The target is a DUF2922 domain-containing protein from Secundilactobacillus, and the sequence here may be just one domain of it. The binding site combines a helix, two strands and neighbouring loops.

Target sequence: MKNEEKTVLQLRFKGTDDKVHTFSFPKAAAGLTTEIIADAMNAIATLGLFDRKGVTLYVSAVSGAYVKTTTQELYTV

The binder is a nanobody (VHH) that starts as: DVQLVESGGGLVQPGGSLRLSCAASGFTSSIALMGWFRQAPGKEREFIGAIIWVVGLTFYAVSVKGRFTISRDNSKNTLYLQMNSLRPEDTAVYYCAAARRVYGLEERYFAYWGQGTLVTVSS

Predicted starting complex, target first:
């Protein structure tokens, strides 16, 4: 029986298409403060290097969160 | 202030691999961006790649994308450059650079520089 826990930093941005796009960082440092997260999001938006089909994905910050997922495997063949 | 020391340079045959390290010391807690540049003799310094430190987001120049990988060890304040499938045109002095704020990836935005480590790719 396996129990697994995974934590990912998810930064959510509004793109030039006015839609929300999530940027996930599974290897982000743990315990980042609100100020540090805001600074990182501003850095990503300032660089503006992520385009997809004419849309710049990460233009303005919306939110940032650590997302913890736990998986309890109850049966394996 | 901040000191950057590169290591791992040397002679390697075409098609080979090499791993560079850049150890950061001093007031490193506010470093936002670290990166790699290279300069071949008689040429301008060329951007290779960078990482936004706290989130681990990497960027690469087209000339090295798919062959070079940037990583970091946050506990050791060390930046790495894994270079695979090396070519003679990769011969250069490789520099580690750092910035406290991210304004862009051009070299003028990096305030701190190491002394460089020589990589020679030749038969």
């Amino acid at each position: 029986m396996k129990n697994e826990e995974k934590t990912v930093l998810q930064l959510r941005f509004k793109g030039t298409d006015d839609k929300v796009h999530t940027f996930s960082f599974p290897k982000a440092a743990a315990g980042l403060t609100t100020e540090i997260i805001a600074d990182a999001m501003n850095a990503i938006a300032t660089l503006g290097l992520f385009d997809r089909k004419g849309v710049t994905l990460y233009v303005s910050a919306v939110s940032g969160a650590y997302v913890k997922t736990t998986t309890q495997e109850l049966y394996t063949v | 202030d901040v000191q950057l020391v590169e290591s791992g340079g040397g002679l390697v045959q075409p098609g080979g691999s090499l791993r560079l390290s850049c150890a950061a010391s001093g007031f490193t807690s506010s470093i936002a961006l670290m990166g790699w540049f290279r300069q071949a003799p008689g040429k301008e310094r060329e951007f290779i790649g960078a990482i936004i430190w706290v989130v681990g987001l990497t960027f690469y120049a087209v000339s090295v994308k798919g062959r070079f990988t940037i990583s970091r060890d946050n506990s050791k304040n060390t930046l790495y450059l894994q270079m695979n499938s090396l070519r003679p045109e990769d011969t250069a002095v490789y520099y580690c650079a750092a910035a406290r704020r991210v304004y862009g990836l051009e070299e003028r935005y990096f305030a701190y520089w190491g002394q460089g480590t020589l990589v020679t790719v030749s038969s």

All structures and binding effects described here are computed predictions, not experimental findings. Residues are numbered sequentially along each chain, not by an antibody scheme. Each variant is made from the best design so far, called the template, and compared with it.

## I52W

Binder Ile52, in CDR2, rests against target Leu47. Could I52W cost the binder some of its grip?

Result: Yes, the predicted grip loosens, and Ile52 stays. The variant has no reliably placed complex, so crowding by the large indole ring is only a possible explanation.

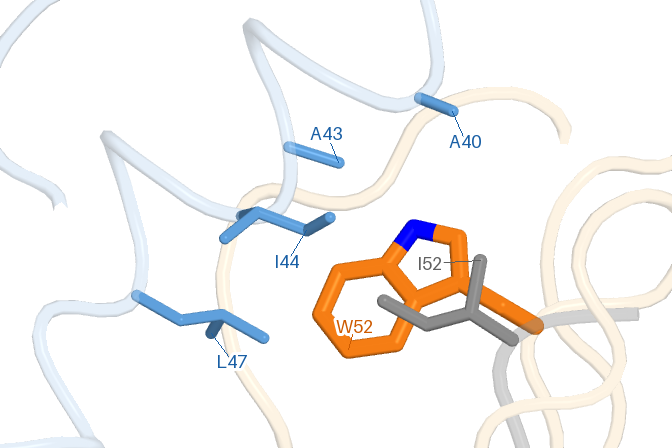
I52W near target Ala40, Ala43, Ile44 and Leu47, with the old side chain gray, the new one orange and target residues blue. The close-ups each come from a single predicted structure, whose polar contacts are dashed; only those that persist from model to model count as bonds in the text.

## V102Y

In CDR3, binder Val102 touches Ala43 and Leu47 on the target helix. True or false: V102Y changes binding very little?

Result: True, as modelled, so the template stands. Tyr102 meets target Ala43 and Thr46, and binder Arg101 gains a salt bridge to target Asp39, while binder Leu105 loses target Leu47. The gains and losses may cancel.

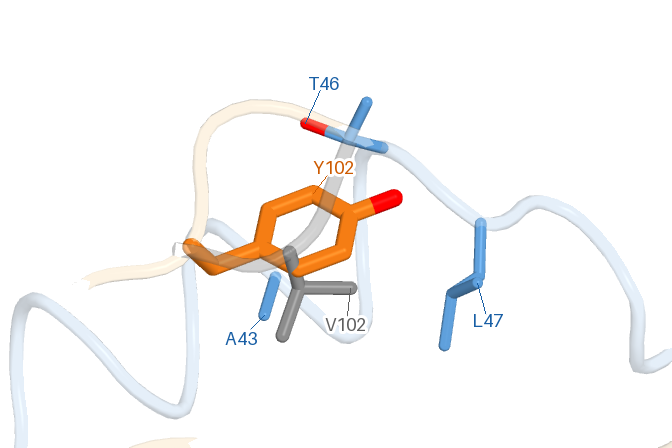
V102Y beside target Ala43, Thr46 and Leu47.

## I52V

I52V trims a carbon from binder Ile52, which lies against target Leu47. Which binds more tightly, variant or template?

Result: Neither; they are predicted to be equivalent, and Ile52 is kept. Val52 touches target Ile44 instead, apparently trading one nonpolar contact for another.

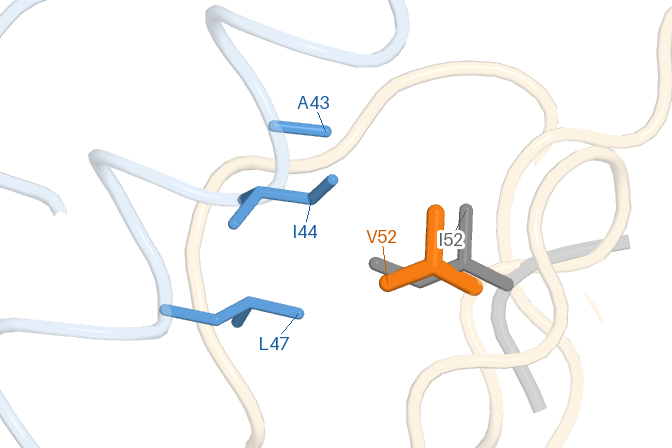
I52V with target Ala43, Ile44 and Leu47.

## L57T

Binder Leu57, in CDR2, sits among target Phe23, Phe25, Ile44 and Phe50. Could L57T weaken the binder's hold?

Result: Yes, the computed hold weakens greatly, and Leu57 remains. No dependable binding arrangement emerges. Threonine is shorter and carries a hydroxyl, so it probably fills this oily, aromatic pocket poorly.

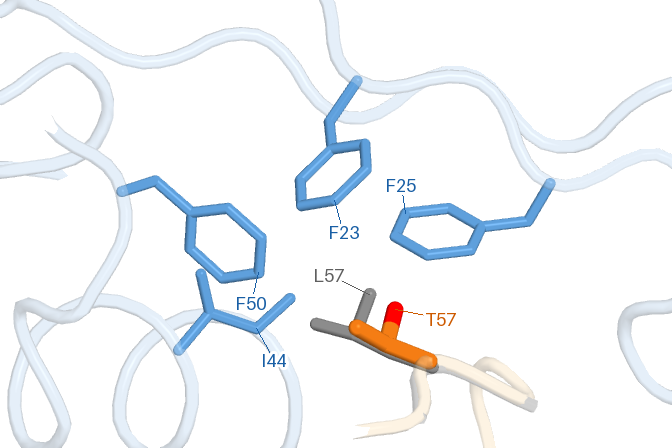
L57T laid onto the template's pose, among target Phe23, Phe25, Ile44 and Phe50.

## F59W

Binder Phe59, also in CDR2, covers target Leu47, Leu49 and Phe50. Is it true that F59W makes little difference to binding?

Result: It is; predicted binding is about the same, and the template is unchanged. Trp59 keeps only target Leu49, though its broader ring may make up for the partners it loses.

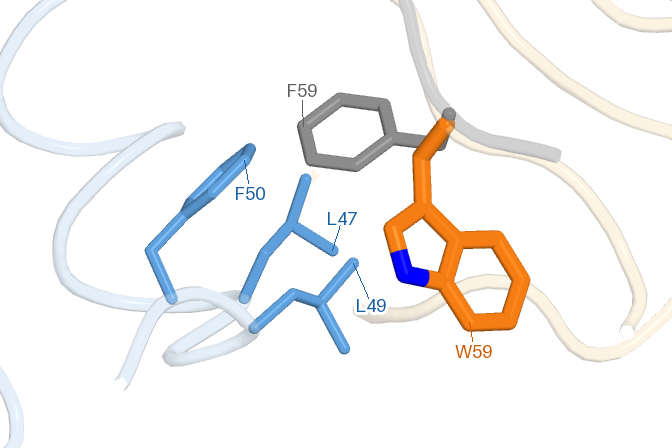
F59W next to target Leu47, Leu49 and Phe50.

## V54L

Binder Val54, in CDR2, touches target Leu32 and Ile36, and its backbone hydrogen-bonds to that of target Ala29. Between the V54L variant and the template, which binds more tightly?

Result: The template is predicted to, so Val54 stays. The variant's placement is uncertain, but a longer side chain may be hard to fit where the backbones come so close.

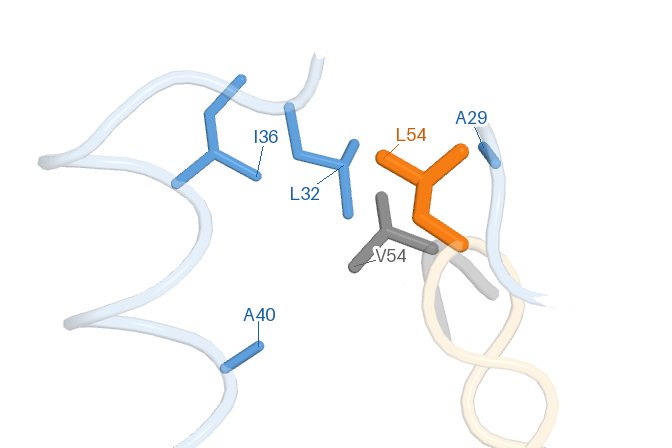
V54L with target Ala29, Leu32, Ile36 and Ala40.

## S29L

Binder Ser29, in CDR1, has no lasting contact with the target. Could S29L loosen the binder's grip?

Result: No, the modelled grip tightens, and S29L joins the template. Leu29 reaches target Ile36, suggesting that a longer, nonpolar side chain covers hydrophobic helix surface that serine leaves unused.

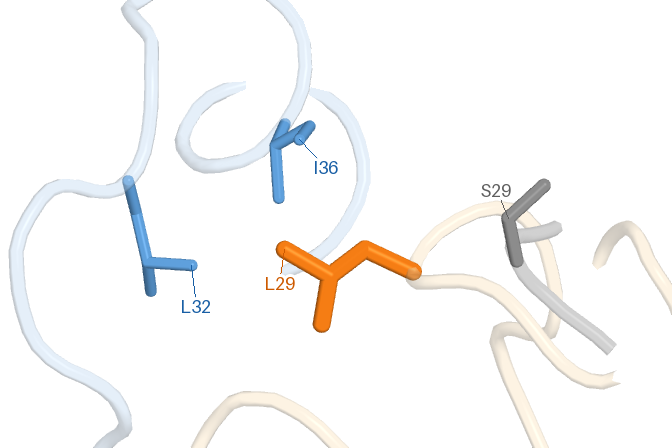
S29L near target Leu32 and Ile36.

## V102S

V102S puts a small polar residue where binder Val102 meets target Ala43 and Leu47. True or false: binding hardly changes?

Result: True in the prediction, and Val102 is retained. Ser102 keeps target Ala43 but not Leu47. With tyrosine also tolerated, this position seems to ask little of its side chain.

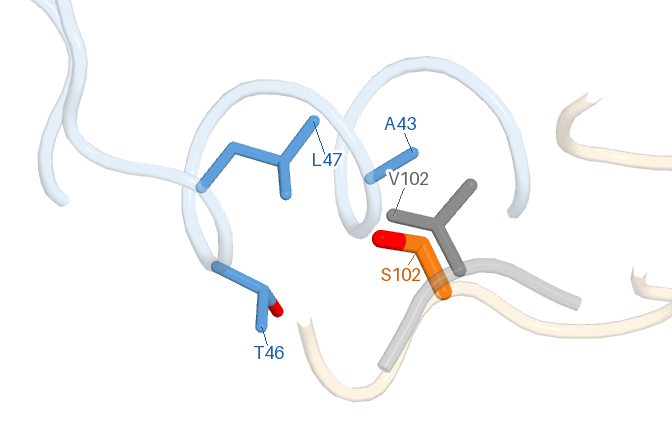
V102S beside target Ala43, Thr46 and Leu47.

## V55Y

Binder Val55, in CDR2, leans on Phe25 in a target strand. Which holds the target more tightly, the V55Y variant or the template?

Result: The template, by a wide predicted margin, so the mutation is dropped. The variant finds no convincing position on the target. Tyrosine's rigid, polar-tipped ring is probably too much for the space between strand and helix.

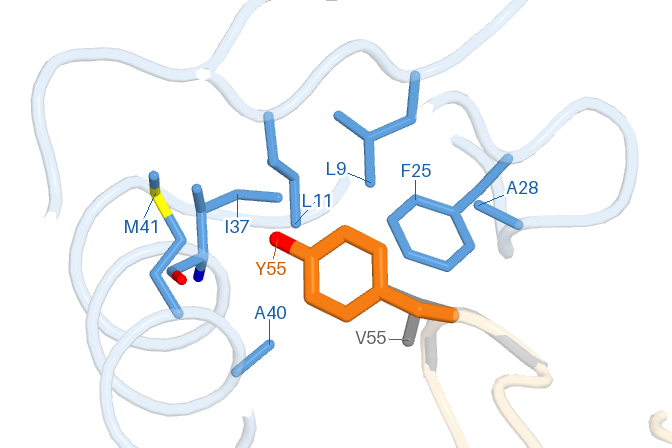
V55Y laid onto the template's pose, with target residues including Leu9, Leu11, Phe25 and Ala40.

## V55L

V55L lengthens binder Val55, the neighbour of target Phe25, by one carbon. Could it cost the binder some grip?

Result: No, the grip is predicted to tighten, and V55L is carried forward. Leu55 keeps target Phe25 and adds Leu11 and Ala40, although binder Ile52 loses a contact it has in the template with target Ile44. Leucine likely fills the hydrophobic space between strands and helix more completely.

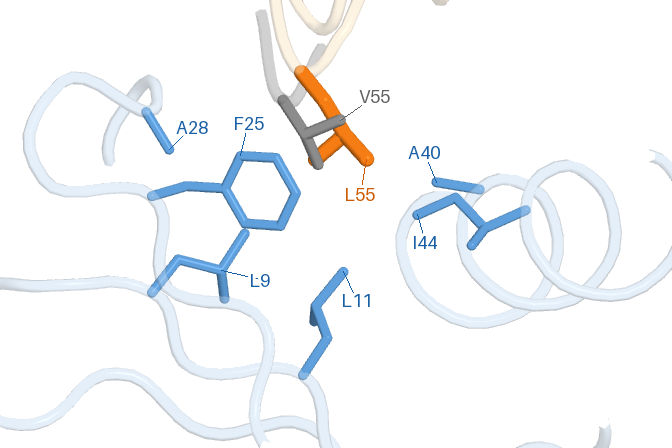
V55L among target Leu9, Leu11, Phe25, Ala28, Ala40 and Ile44.

## V54M

In the current template, binder Val54 rests on target Ile36. True or false: V54M leaves binding much as it is?

Result: False; computed binding deteriorates sharply, and Val54 stays. Met54 touches target Leu32 and Ile36 and makes the backbone hydrogen bond to Ala29, while binder Leu105 loses target Leu49. These contacts do not explain so large a drop, though the leucine and methionine results both suggest that a compact side chain fits best.

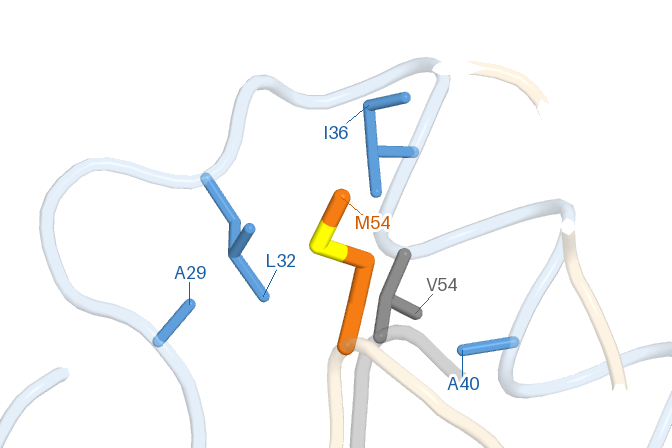
V54M with target Ala29, Leu32, Ile36 and Ala40.

## L55I

Binder Leu55 contacts target Leu11, Phe25 and Ala40, and L55I moves its branch point toward the backbone. Does the variant or the template bind more tightly?

Result: The template is predicted to bind far more tightly and keeps Leu55. Ile55 touches target Phe25, Ala40 and Ile44 but misses Leu11, as valine does. Since leucine and isoleucine are the same size, shape and reach probably make the difference.

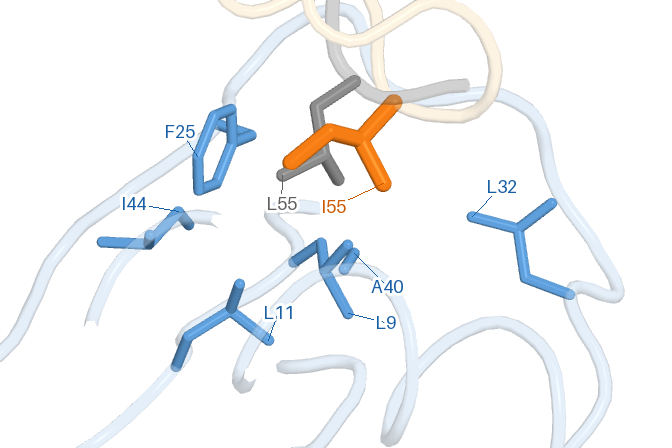
L55I among target residues including Leu11, Phe25, Ala40 and Ile44.

## F59A

Binder Phe59 now lies against target Leu47 and Leu49. Could removing its ring with F59A weaken the hold?

Result: Yes, the modelled hold is much weaker, so Phe59 remains. Ala59 only grazes target Leu49. Binder Ile52 gains target Leu47, binder Leu57 exchanges target Phe23 for Leu49, and binder Leu105 loses target Leu49. A large ring, whether phenylalanine or tryptophan, seems to cover this patch and support the packing around it.

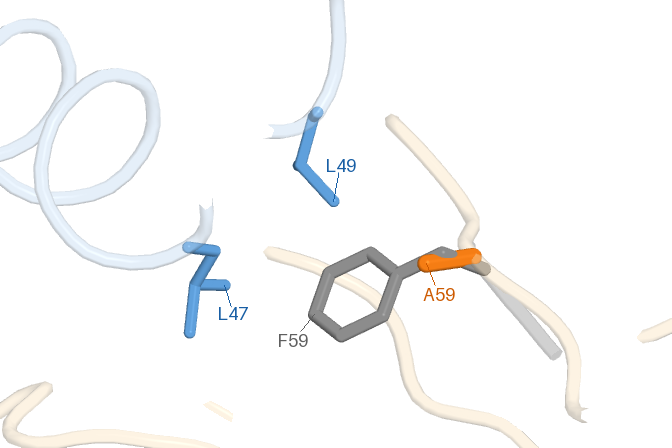
F59A next to target Leu47 and Leu49.

## I52M

In this template, binder Ile52 only brushes target Ala43, Ile44 and Leu47. Is it true that I52M has little effect on binding?

Result: Yes, expected binding is about level, and Ile52 is kept. Met52 settles against target Ala40 and Ile44 with no clear benefit. The position appears to accept various nonpolar side chains smaller than tryptophan.

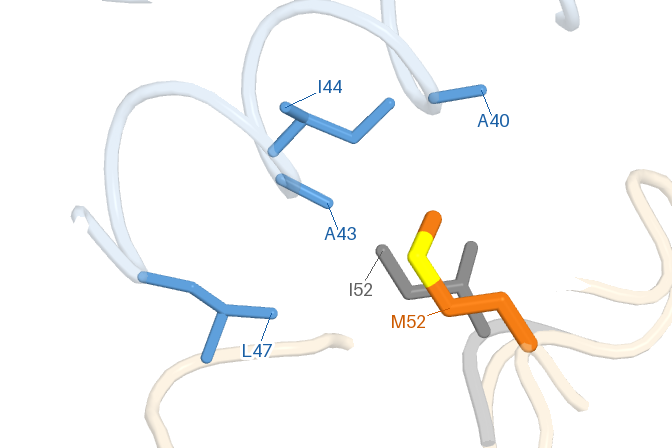
I52M with target Ala40, Ala43, Ile44 and Leu47.

## Y103G

Binder Tyr103, in CDR3, makes glancing contact with target Thr46. Which is the tighter binder, the Y103G variant or the template?

Result: The template, according to the prediction, so Tyr103 stays. Gly103 also skims target Thr46, leaving the loss unexplained by contacts. Glycine may make the loop too flexible.

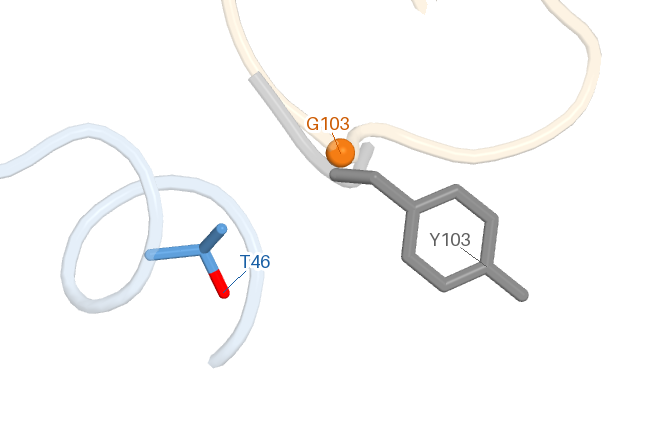
Y103G near target Thr46.

## L105M

Binder Leu105, in CDR3, meets target Leu47 and Leu49. Could L105M give up some of the binder's grip?

Result: Yes, the computed grip slackens, and Leu105 is retained. Met105 keeps only target Leu47, although binder framework residue Arg72 gains a hydrogen bond to the backbone of target Lys27. Branched leucine may span the target's leucines better than flexible methionine does.

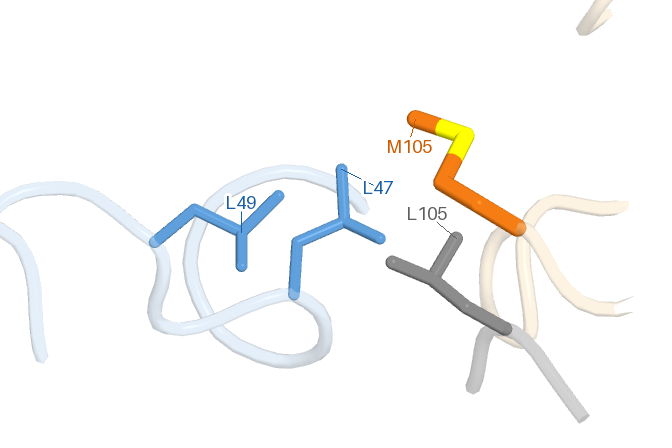
L105M beside target Leu47 and Leu49.

## A32L

Binder Ala32, in CDR1, makes no consistent contact with the target. True or false: A32L changes binding very little?

Result: False; predicted binding improves, and A32L enters the template. The binder's new Leu32 lies against target Asp39, while binder Leu105 loses target Leu49. Leucine cannot pair with aspartate's charge, so the gain may come from covering the nonpolar part of that residue along the helix.

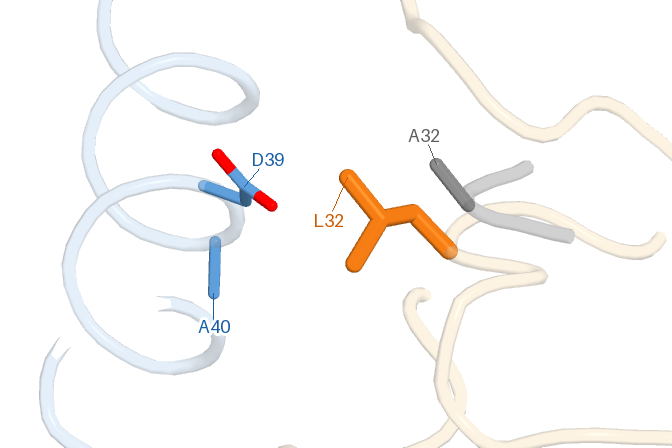
A32L near target Asp39 and Ala40.

## Which design comes out best?

The best design carries S29L, A32L and V55L. It is predicted to bind far better than the starting nanobody, with moderate confidence in the modelled interface.

Final sequence: DVQLVESGGGLVQPGGSLRLSCAASGFTLSILLMGWFRQAPGKEREFIGAIIWVLGLTFYAVSVKGRFTISRDNSKNTLYLQMNSLRPEDTAVYYCAAARRVYGLEERYFAYWGQGTLVTVSS

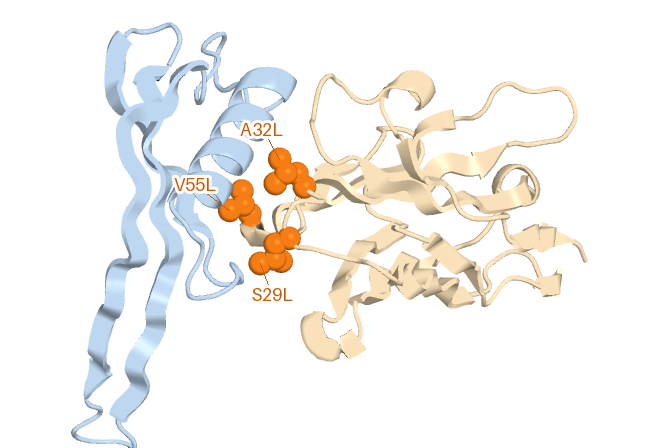
The whole final complex, with the target pale blue, the binder pale orange and side chains that differ from the start as orange spheres.

## What does this target want from a binder?

The predictions favor a closely fitted hydrophobic interface centred on CDR2. Binder positions 55 and 57 do best with leucine, the first reaching target Leu11, Phe25, Ala40 and Ile44, and the second Phe23, Phe25, Ile44 and Phe50. Binder position 59 calls for an aromatic ring by target Leu49. Position 54 favors compact valine, with its backbone hydrogen-bonded to target Ala29.

Around this core, the predictions favor keeping binder Tyr103 and Leu105 and placing leucines at CDR1 positions 29 and 32, toward the target helix, although the Leu29 contact does not persist in the final model. Binder positions 52 and 102 are more permissive, with no gain from the substitutions tried.

The binder changes with the largest predicted costs are a short polar residue at 57, loss of the ring at 59, tyrosine or isoleucine at 55, and methionine at 54. Leucine at 54, tryptophan at 52, glycine at 103 and methionine at 105 are also best avoided. In these models, a nonpolar side chain must also have the length and branching that suit its place on the target.